Student: The target is a helicase associated domain-containing protein from Streptomyces: MTRLGKRPAPATRTYPASPGIDHARTYAAQHGHLTPDKHTHHNGFPLGQWLGQQRHKARAGTLSTTTAAALTHLNPWWNPPWPYTWHRTWQQYRTTISGNEPLPDTLQHWANAQRSQWSTLHPGQRQLLTTASFAEGWDSPDMKP

The starting minibinder is: MSREEKEALAAFMRADLREMRRDFRLWRAPTLEQYRDLMRLARSPGGRSSPEYQWRLRELQFSIQELMDFRQDIVEELRAYRALARELAQ

A model of the two together, with the target as the first chain:
Amino acid sequence: MTRLGKRPAPATRTYPASPGIDHARTYAAQHGHLTPDKHTHHNGFPLGQWLGQQRHKARAGTLSTTTAAALTHLNPWWNPPWPYTWHRTWQQYRTTISGNEPLPDTLQHWANAQRSQWSTLHPGQRQLLTTASFAEGWDSPDMKP
Amino acid sequence: MSREEKEALAAFMRADLREMRRDFRLWRAPTLEQYRDLMRLARSPGGRSSPEYQWRLRELQFSIQELMDFRQDIVEELRAYRALARELAQ
């Protein structure tokens, strides 16, 4: 590693077990997602940048199947087709509801926006919202009696 | 940083830039396929007004944004490499 902190050295023909996977595992267990801000570090490791590199490789088709499987096992939405800020906000919402805490105004506004645009959300976004009890006491505007 | 360390870093950065440029080129193909799929939907009756068109459009916009962010990462690493190469030329 250099002071640049950008990438593990690509010195071998094999793609070794990387400290990135170990950091990703702990991060995912702690935070419930693998979509941290780009500049996020985990115990000194540049996890946000490292995950970004894995996503670039995945989208290019050059990420090893071993690494892809490991990340997917840790969190199936580590490389979502929607903005990472949306994914982090969903996790905050899920955590707040699970803890029976009142929703701050920003999360309430966000939730109302998701309800108002429900039919145009990505199917994966709707699936995640449904698993977070988002629909309890809520009717789709399209389906409202 | 010693001259030897700078030379090793420069070699690493050259290899890294080659990989990033390759990946950027390869990434363009799936993005183009998303665009083509969206246009096929748009040509169908009522397609442009469908909810599916809306989330596919947002998905494409996000893919393009991510591709442009990657391009910027390449630009920044190239600038850093060129600065290092100038130091080594002195």

Tutor: All structures and binding outcomes here are computed predictions, not assay measurements.

Student: What does D to P at position 23 do? This binder aspartate touches target A60 and hydrogen-bonds to target T62.

Tutor: The mutant is predicted to bind far worse, with no reliable placement on the target. Proline probably both removes the hydrogen bond and distorts the first helix.

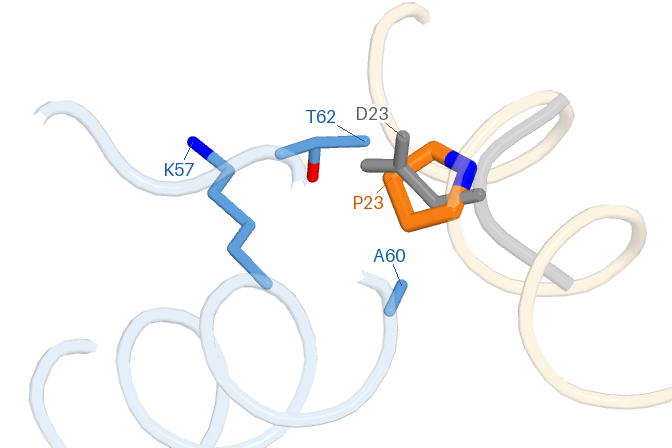
D to P at position 23, with the old side chain gray, the new one orange, and target K57, A60 and T62 blue. Dashes in these pictures mark polar contacts in a single prediction; only those that persist from model to model count as bonds in the text.

Student: Back on the starting design, what about R to D at position 58? This second-helix arginine hydrogen-bonds to the backbone and side chain of target T120.

Tutor: Predicted binding hardly changes. Aspartate makes no lasting contact, so those bonds appear dispensable.

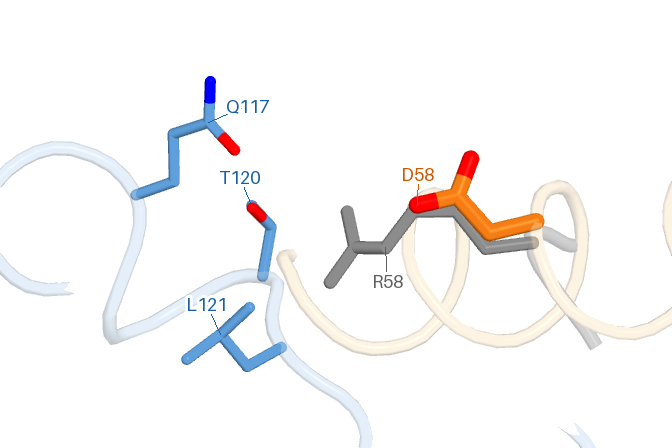
R to D at position 58, with target Q117, T120 and L121.

Student: And F to W at position 12, M to V at position 20 and R to H at position 22? Only the arginine touches the target, at T62.

Tutor: This mutant is predicted to bind about as well, and is not kept. It docks differently: binder W12 meets target Y15, S18, W50, Q53 and Q54, the histidine grazes target R13, and the valine stays clear.

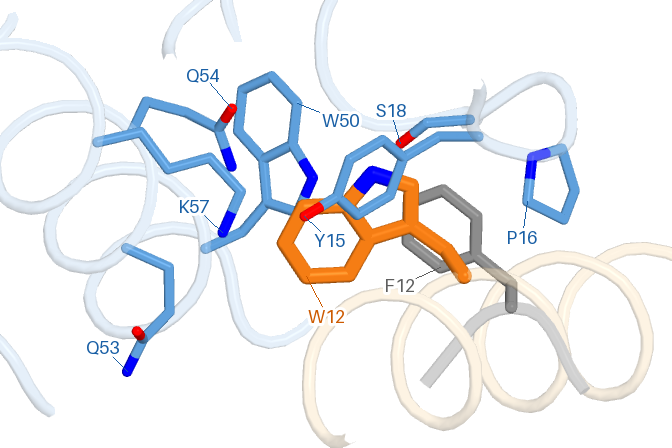
F to W at position 12, with the old binder overlaid on the new pose, near target Y15, W50 and Q54.

Student: What about T to I at position 31, a first-helix site with no stable target contact?

Tutor: It is predicted to bind better and becomes the parent sequence for the following mutants. Isoleucine also stays off the target, so contacts don't explain the gain; it may suit the helix better.

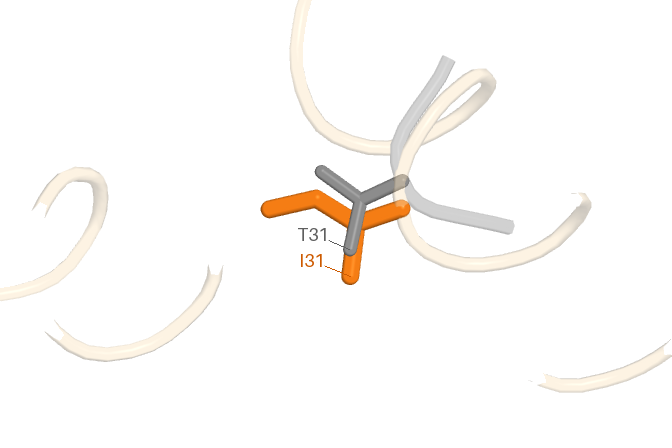
T to I at position 31, with no target residue close enough to show.

Student: Suppose we combine E to W at position 19, F to V at position 62 and E to D at position 66. Binder E19 has no regular partner, F62 lies against target P81, W82, P83 and Y84, and binder E66 touches target R59 and hydrogen-bonds to Y84.

Tutor: Predicted binding is far worse, and no convincing complex forms. Shorter side chains at 62 and 66 may fall short of that patch, though the effects can't be separated.

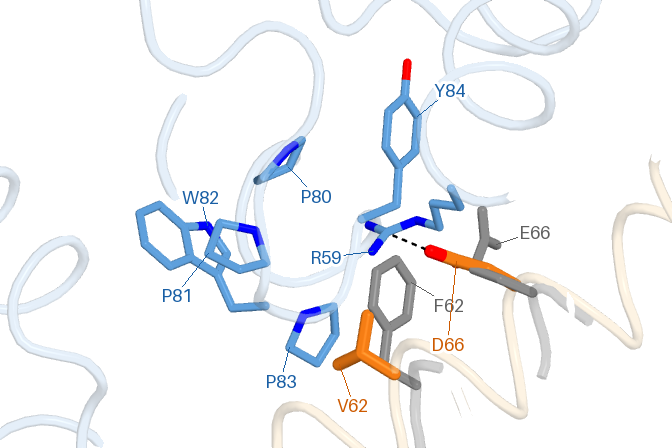
F to V at position 62 and E to D at position 66, with target R59 and P81 through Y84.

Student: How about A to M at position 8, E to W at position 19 and F to D at position 62? Only the phenylalanine contacts the target, on that same patch.

Tutor: The mutant is expected to bind far worse, its placement uncertain. A charge against prolines and aromatic rings is a plausible cause.

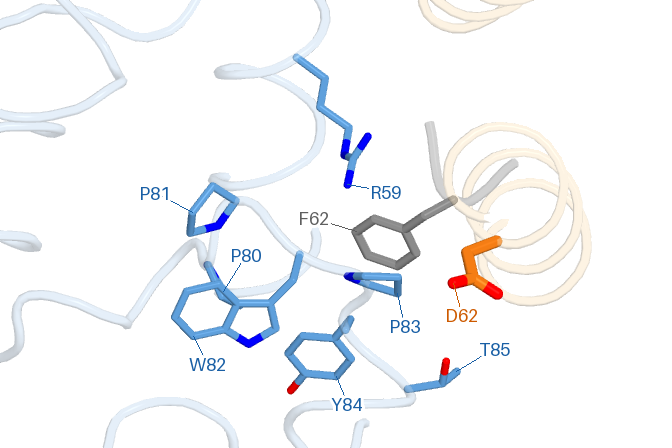
F to D at position 62, with target P81 through Y84.

Student: And W to V at position 55, E to Y at position 59 and F to W at position 62? Beside the phenylalanine's patch, the original tryptophan covers target T120 through P123, and the glutamate touches target P81.

Tutor: Far worse binding is predicted, without a dependable pose. Valine may leave a gap while the larger rings crowd target P81.

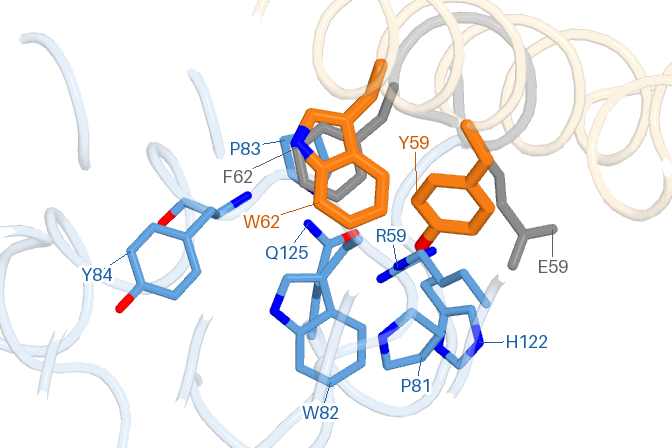
F to W at position 62 and E to Y at position 59, with target P81 through Y84 and H122.

Student: What of D to S at position 23, E to F at position 59 and F to V at position 62? The aspartate meets target A60 and T62; the others share the patch around target P81.

Tutor: This is also predicted to bind far worse, with no settled docking. It may loosen both helices' contacts at once.

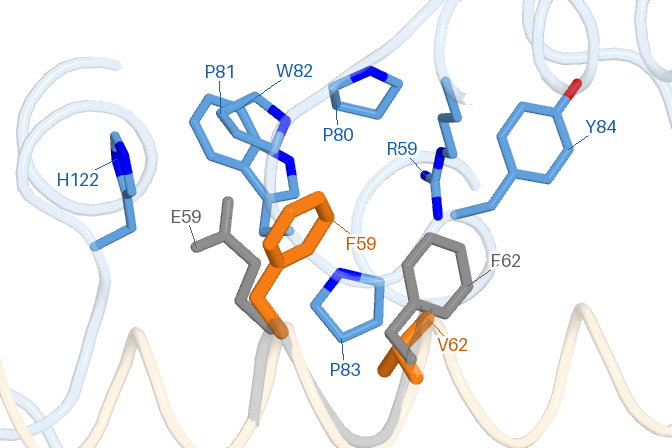
F to V at position 62 and E to F at position 59, with target P81 through Y84 and H122.

Student: Then W to A at position 27, W to H at position 55 and F to V at position 62? The first tryptophan rests on target H56 and R59, and the other rings cover the patches around target H122 and W82.

Tutor: Modelled binding is far worse, and the binder cannot be placed reliably. Shrinking all three rings probably sacrifices too much packing, though none can be singled out.

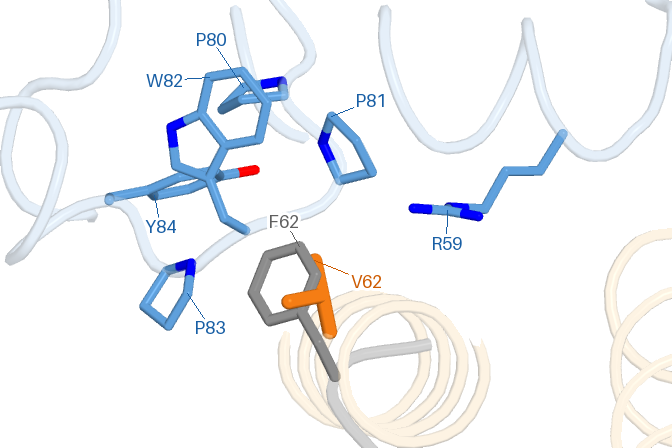
F to V at position 62, with target P81 through Y84.

Student: What about R to V at position 22, E to G at position 66 and D to E at position 73? The arginine touches target T62, the glutamate meets target R59 and Y84, and the aspartate forms a salt bridge with target K38.

Tutor: The mutant is predicted to bind worse. The binder shifts, valine and glycine hold no contacts, and the new glutamate only brushes target H56. Losing the polar pairings may contribute, as may glycine's flexibility.

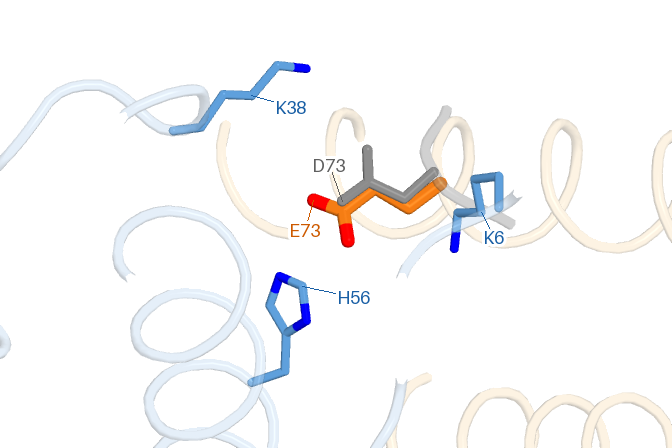
D to E at position 73, with target K38 and H56.

Student: And E to G at position 59 alone, removing the side chain that touches target P81?

Tutor: Predicted binding stays level. The binder moves and glycine scarcely reaches that proline, suggesting the contact adds little.

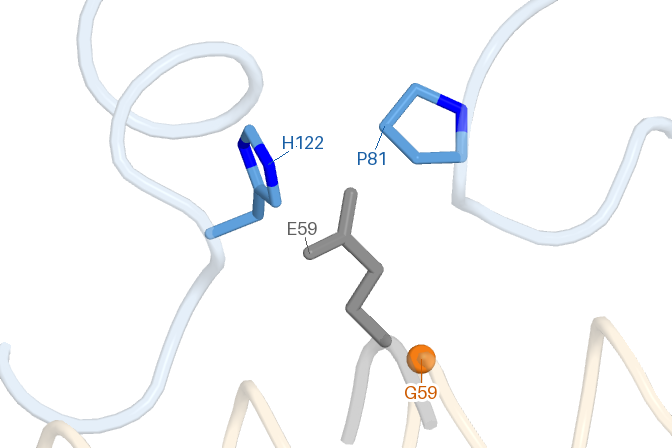
E to G at position 59, with target P81 and H122.

Student: How does P to G at position 51 fare? The proline sits against target S119 and T120.

Tutor: Little change in binding is expected. Glycine only skims both residues in a shifted pose, so this edge seems tolerant.

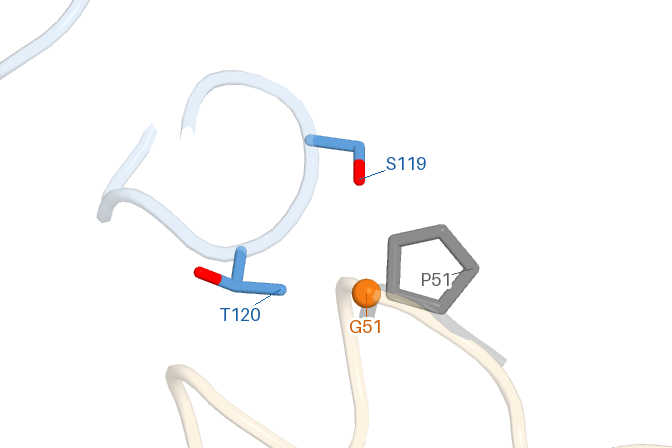
P to G at position 51, with target S119 and T120.

Student: What about F to H at position 70, where the ring leans on target H56?

Tutor: It is predicted to bind far worse. Histidine still meets target H56, but binder L26 loses contact with target A60. A smaller, more polar ring may support this end of the interface poorly.

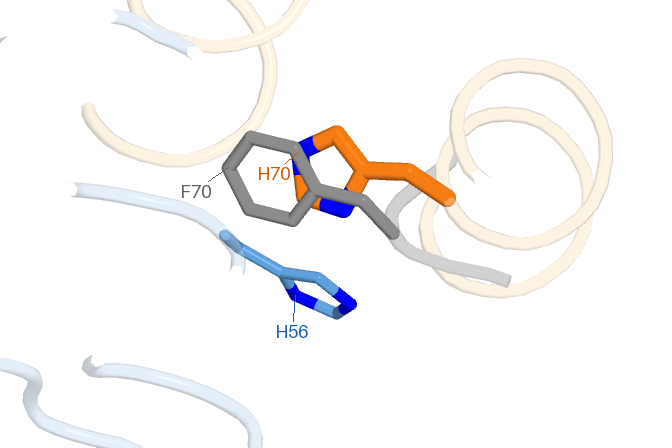
F to H at position 70, with target H56.

Student: And S to L at position 63? The serine has no consistent target contact.

Tutor: Computed binding is about the same. Leucine reaches target R59, apparently to little benefit, and the parent sequence still carries only the substitution at 31.

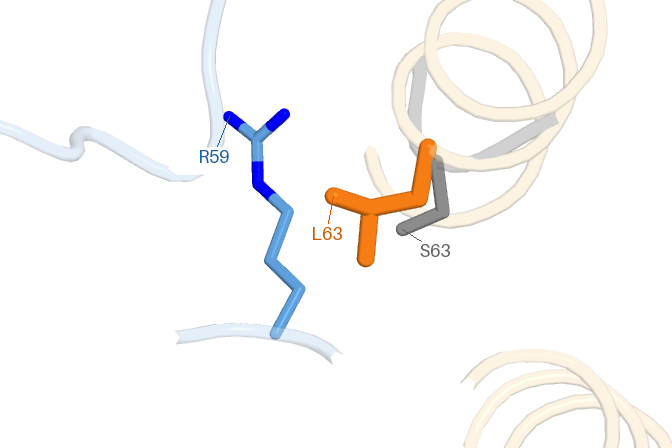
S to L at position 63, with target R59.

Student: What about E to A at position 4, W to I at position 27 and Q to I at position 54? The glutamate is off the interface, the tryptophan touches target H56 and R59, and the glutamine touches target T120.

Tutor: This mutant is predicted to bind better, and all three substitutions enter the parent sequence. Binder I27 fits against target H56, R59 and A60, binder I54 keeps the contact with target T120, and the alanine stays clear. Binder E59 also gains a hydrogen bond to target H122. Compact hydrophobic side chains may seat the helices better, but no substitution is tested alone.

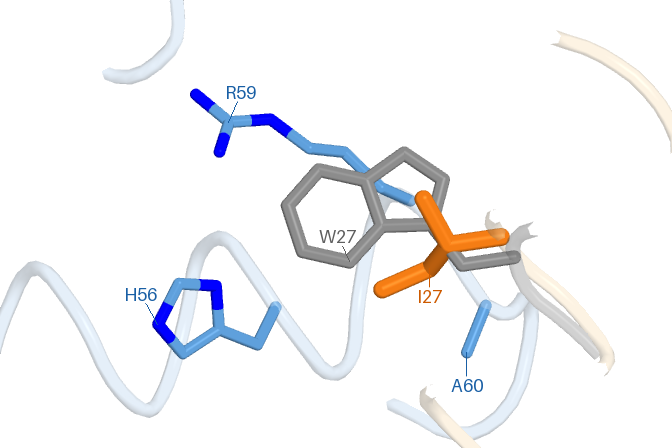
W to I at position 27, with target H56, R59 and A60.

Student: What does F to Y at position 62 do? It adds a hydroxyl to the ring lying on target P81 through Y84.

Tutor: The prediction is far worse binding. Tyrosine hydrogen-bonds to target R59 and the backbone of P80 and W82, but the pose moves: binder I27 loses target H56, and binder P51 loses target S119 and T120. Binder E19 gains a salt bridge to target K57, which also lies near the like-charged binder R22. Accommodating the hydroxyl seems to cost packing elsewhere.

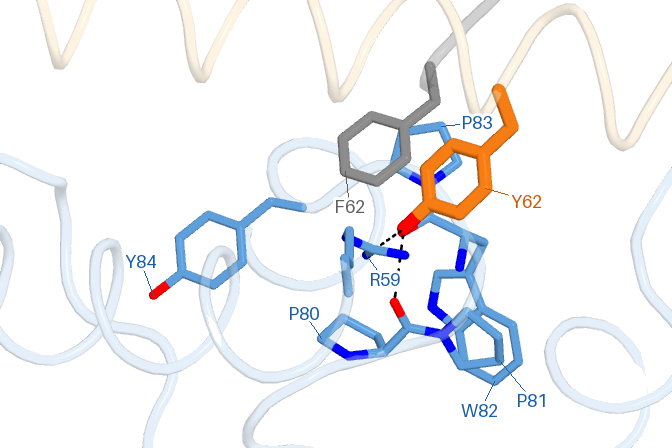
F to Y at position 62, with target R59 and P80 through Y84.

Student: And R to Q at position 58, replacing the arginine that hydrogen-bonds to target T120?

Tutor: It is predicted to bind much like the parent sequence. Glutamine hardly reaches the threonine, which suggests, as aspartate does, that these bonds are optional.

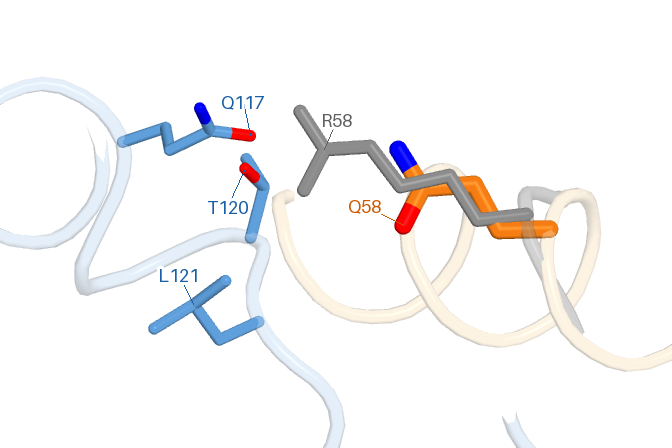
R to Q at position 58, with target Q117, T120 and L121.

Student: How about F to K at position 70, replacing the ring on target H56?

Tutor: Far worse binding is expected, with no trustworthy pose. Together with the histidine mutant, this points to a need for a large nonpolar surface here.

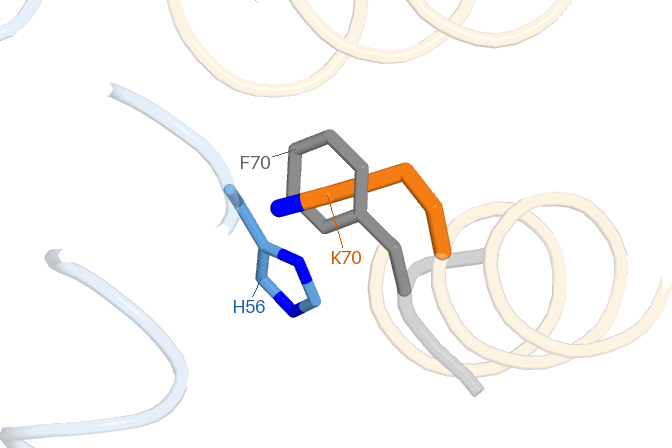
F to K at position 70, with the mutant overlaid on the earlier design's pose beside target H56.

Student: And F to Q at position 62, again on target P81 through Y84?

Tutor: The mutant is predicted to bind far worse. It docks differently, with glutamine touching target W82 and P83 and hydrogen-bonding to the P81 backbone. A flexible amide probably cannot replace the ring's close, nonpolar fit.

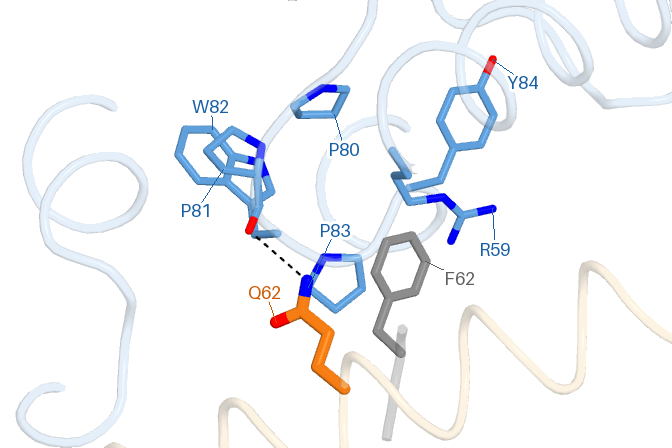
F to Q at position 62, with target P81 through Y84.

Student: Which design is best overall?

Tutor: The current parent sequence, which is predicted to bind better than the start. It carries E to A at position 4, W to I at position 27, T to I at position 31 and Q to I at position 54: MSRAEKEALAAFMRADLREMRRDFRLIRAPILEQYRDLMRLARSPGGRSSPEYIWRLRELQFSIQELMDFRQDIVEELRAYRALARELAQ

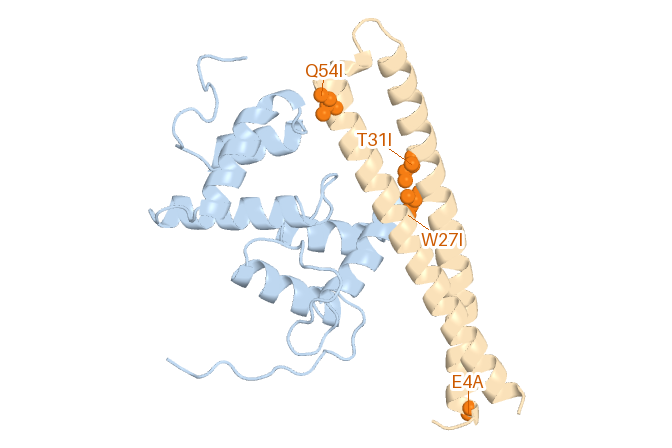
The final complex, with the target pale blue, the binder pale orange and side chains that differ from the start as orange spheres.

Student: So what does this target want from a binder?

Tutor: The predictions favor phenylalanine at binder position 62, against target P81 through Y84, and at binder position 70, against target H56. They favor isoleucine at 31, outside the interface, and the isoleucines at 27 and 54 as a group with alanine at 4.

Keeping binder D23 by target T62, binder W55 on target T120 through P123, binder E66 by target R59 and Y84, and binder D73 by target K38 also looks sensible, although that rests on combined substitutions or a proline. Binder positions 51, 58, 59 and 63 tolerate the single substitutions tried.

The predictions argue against proline at 23, polar replacements at 62 or 70, and shrinking several aromatic contacts together. Here, preserving nonpolar fit appears to matter more than adding hydrogen bonds.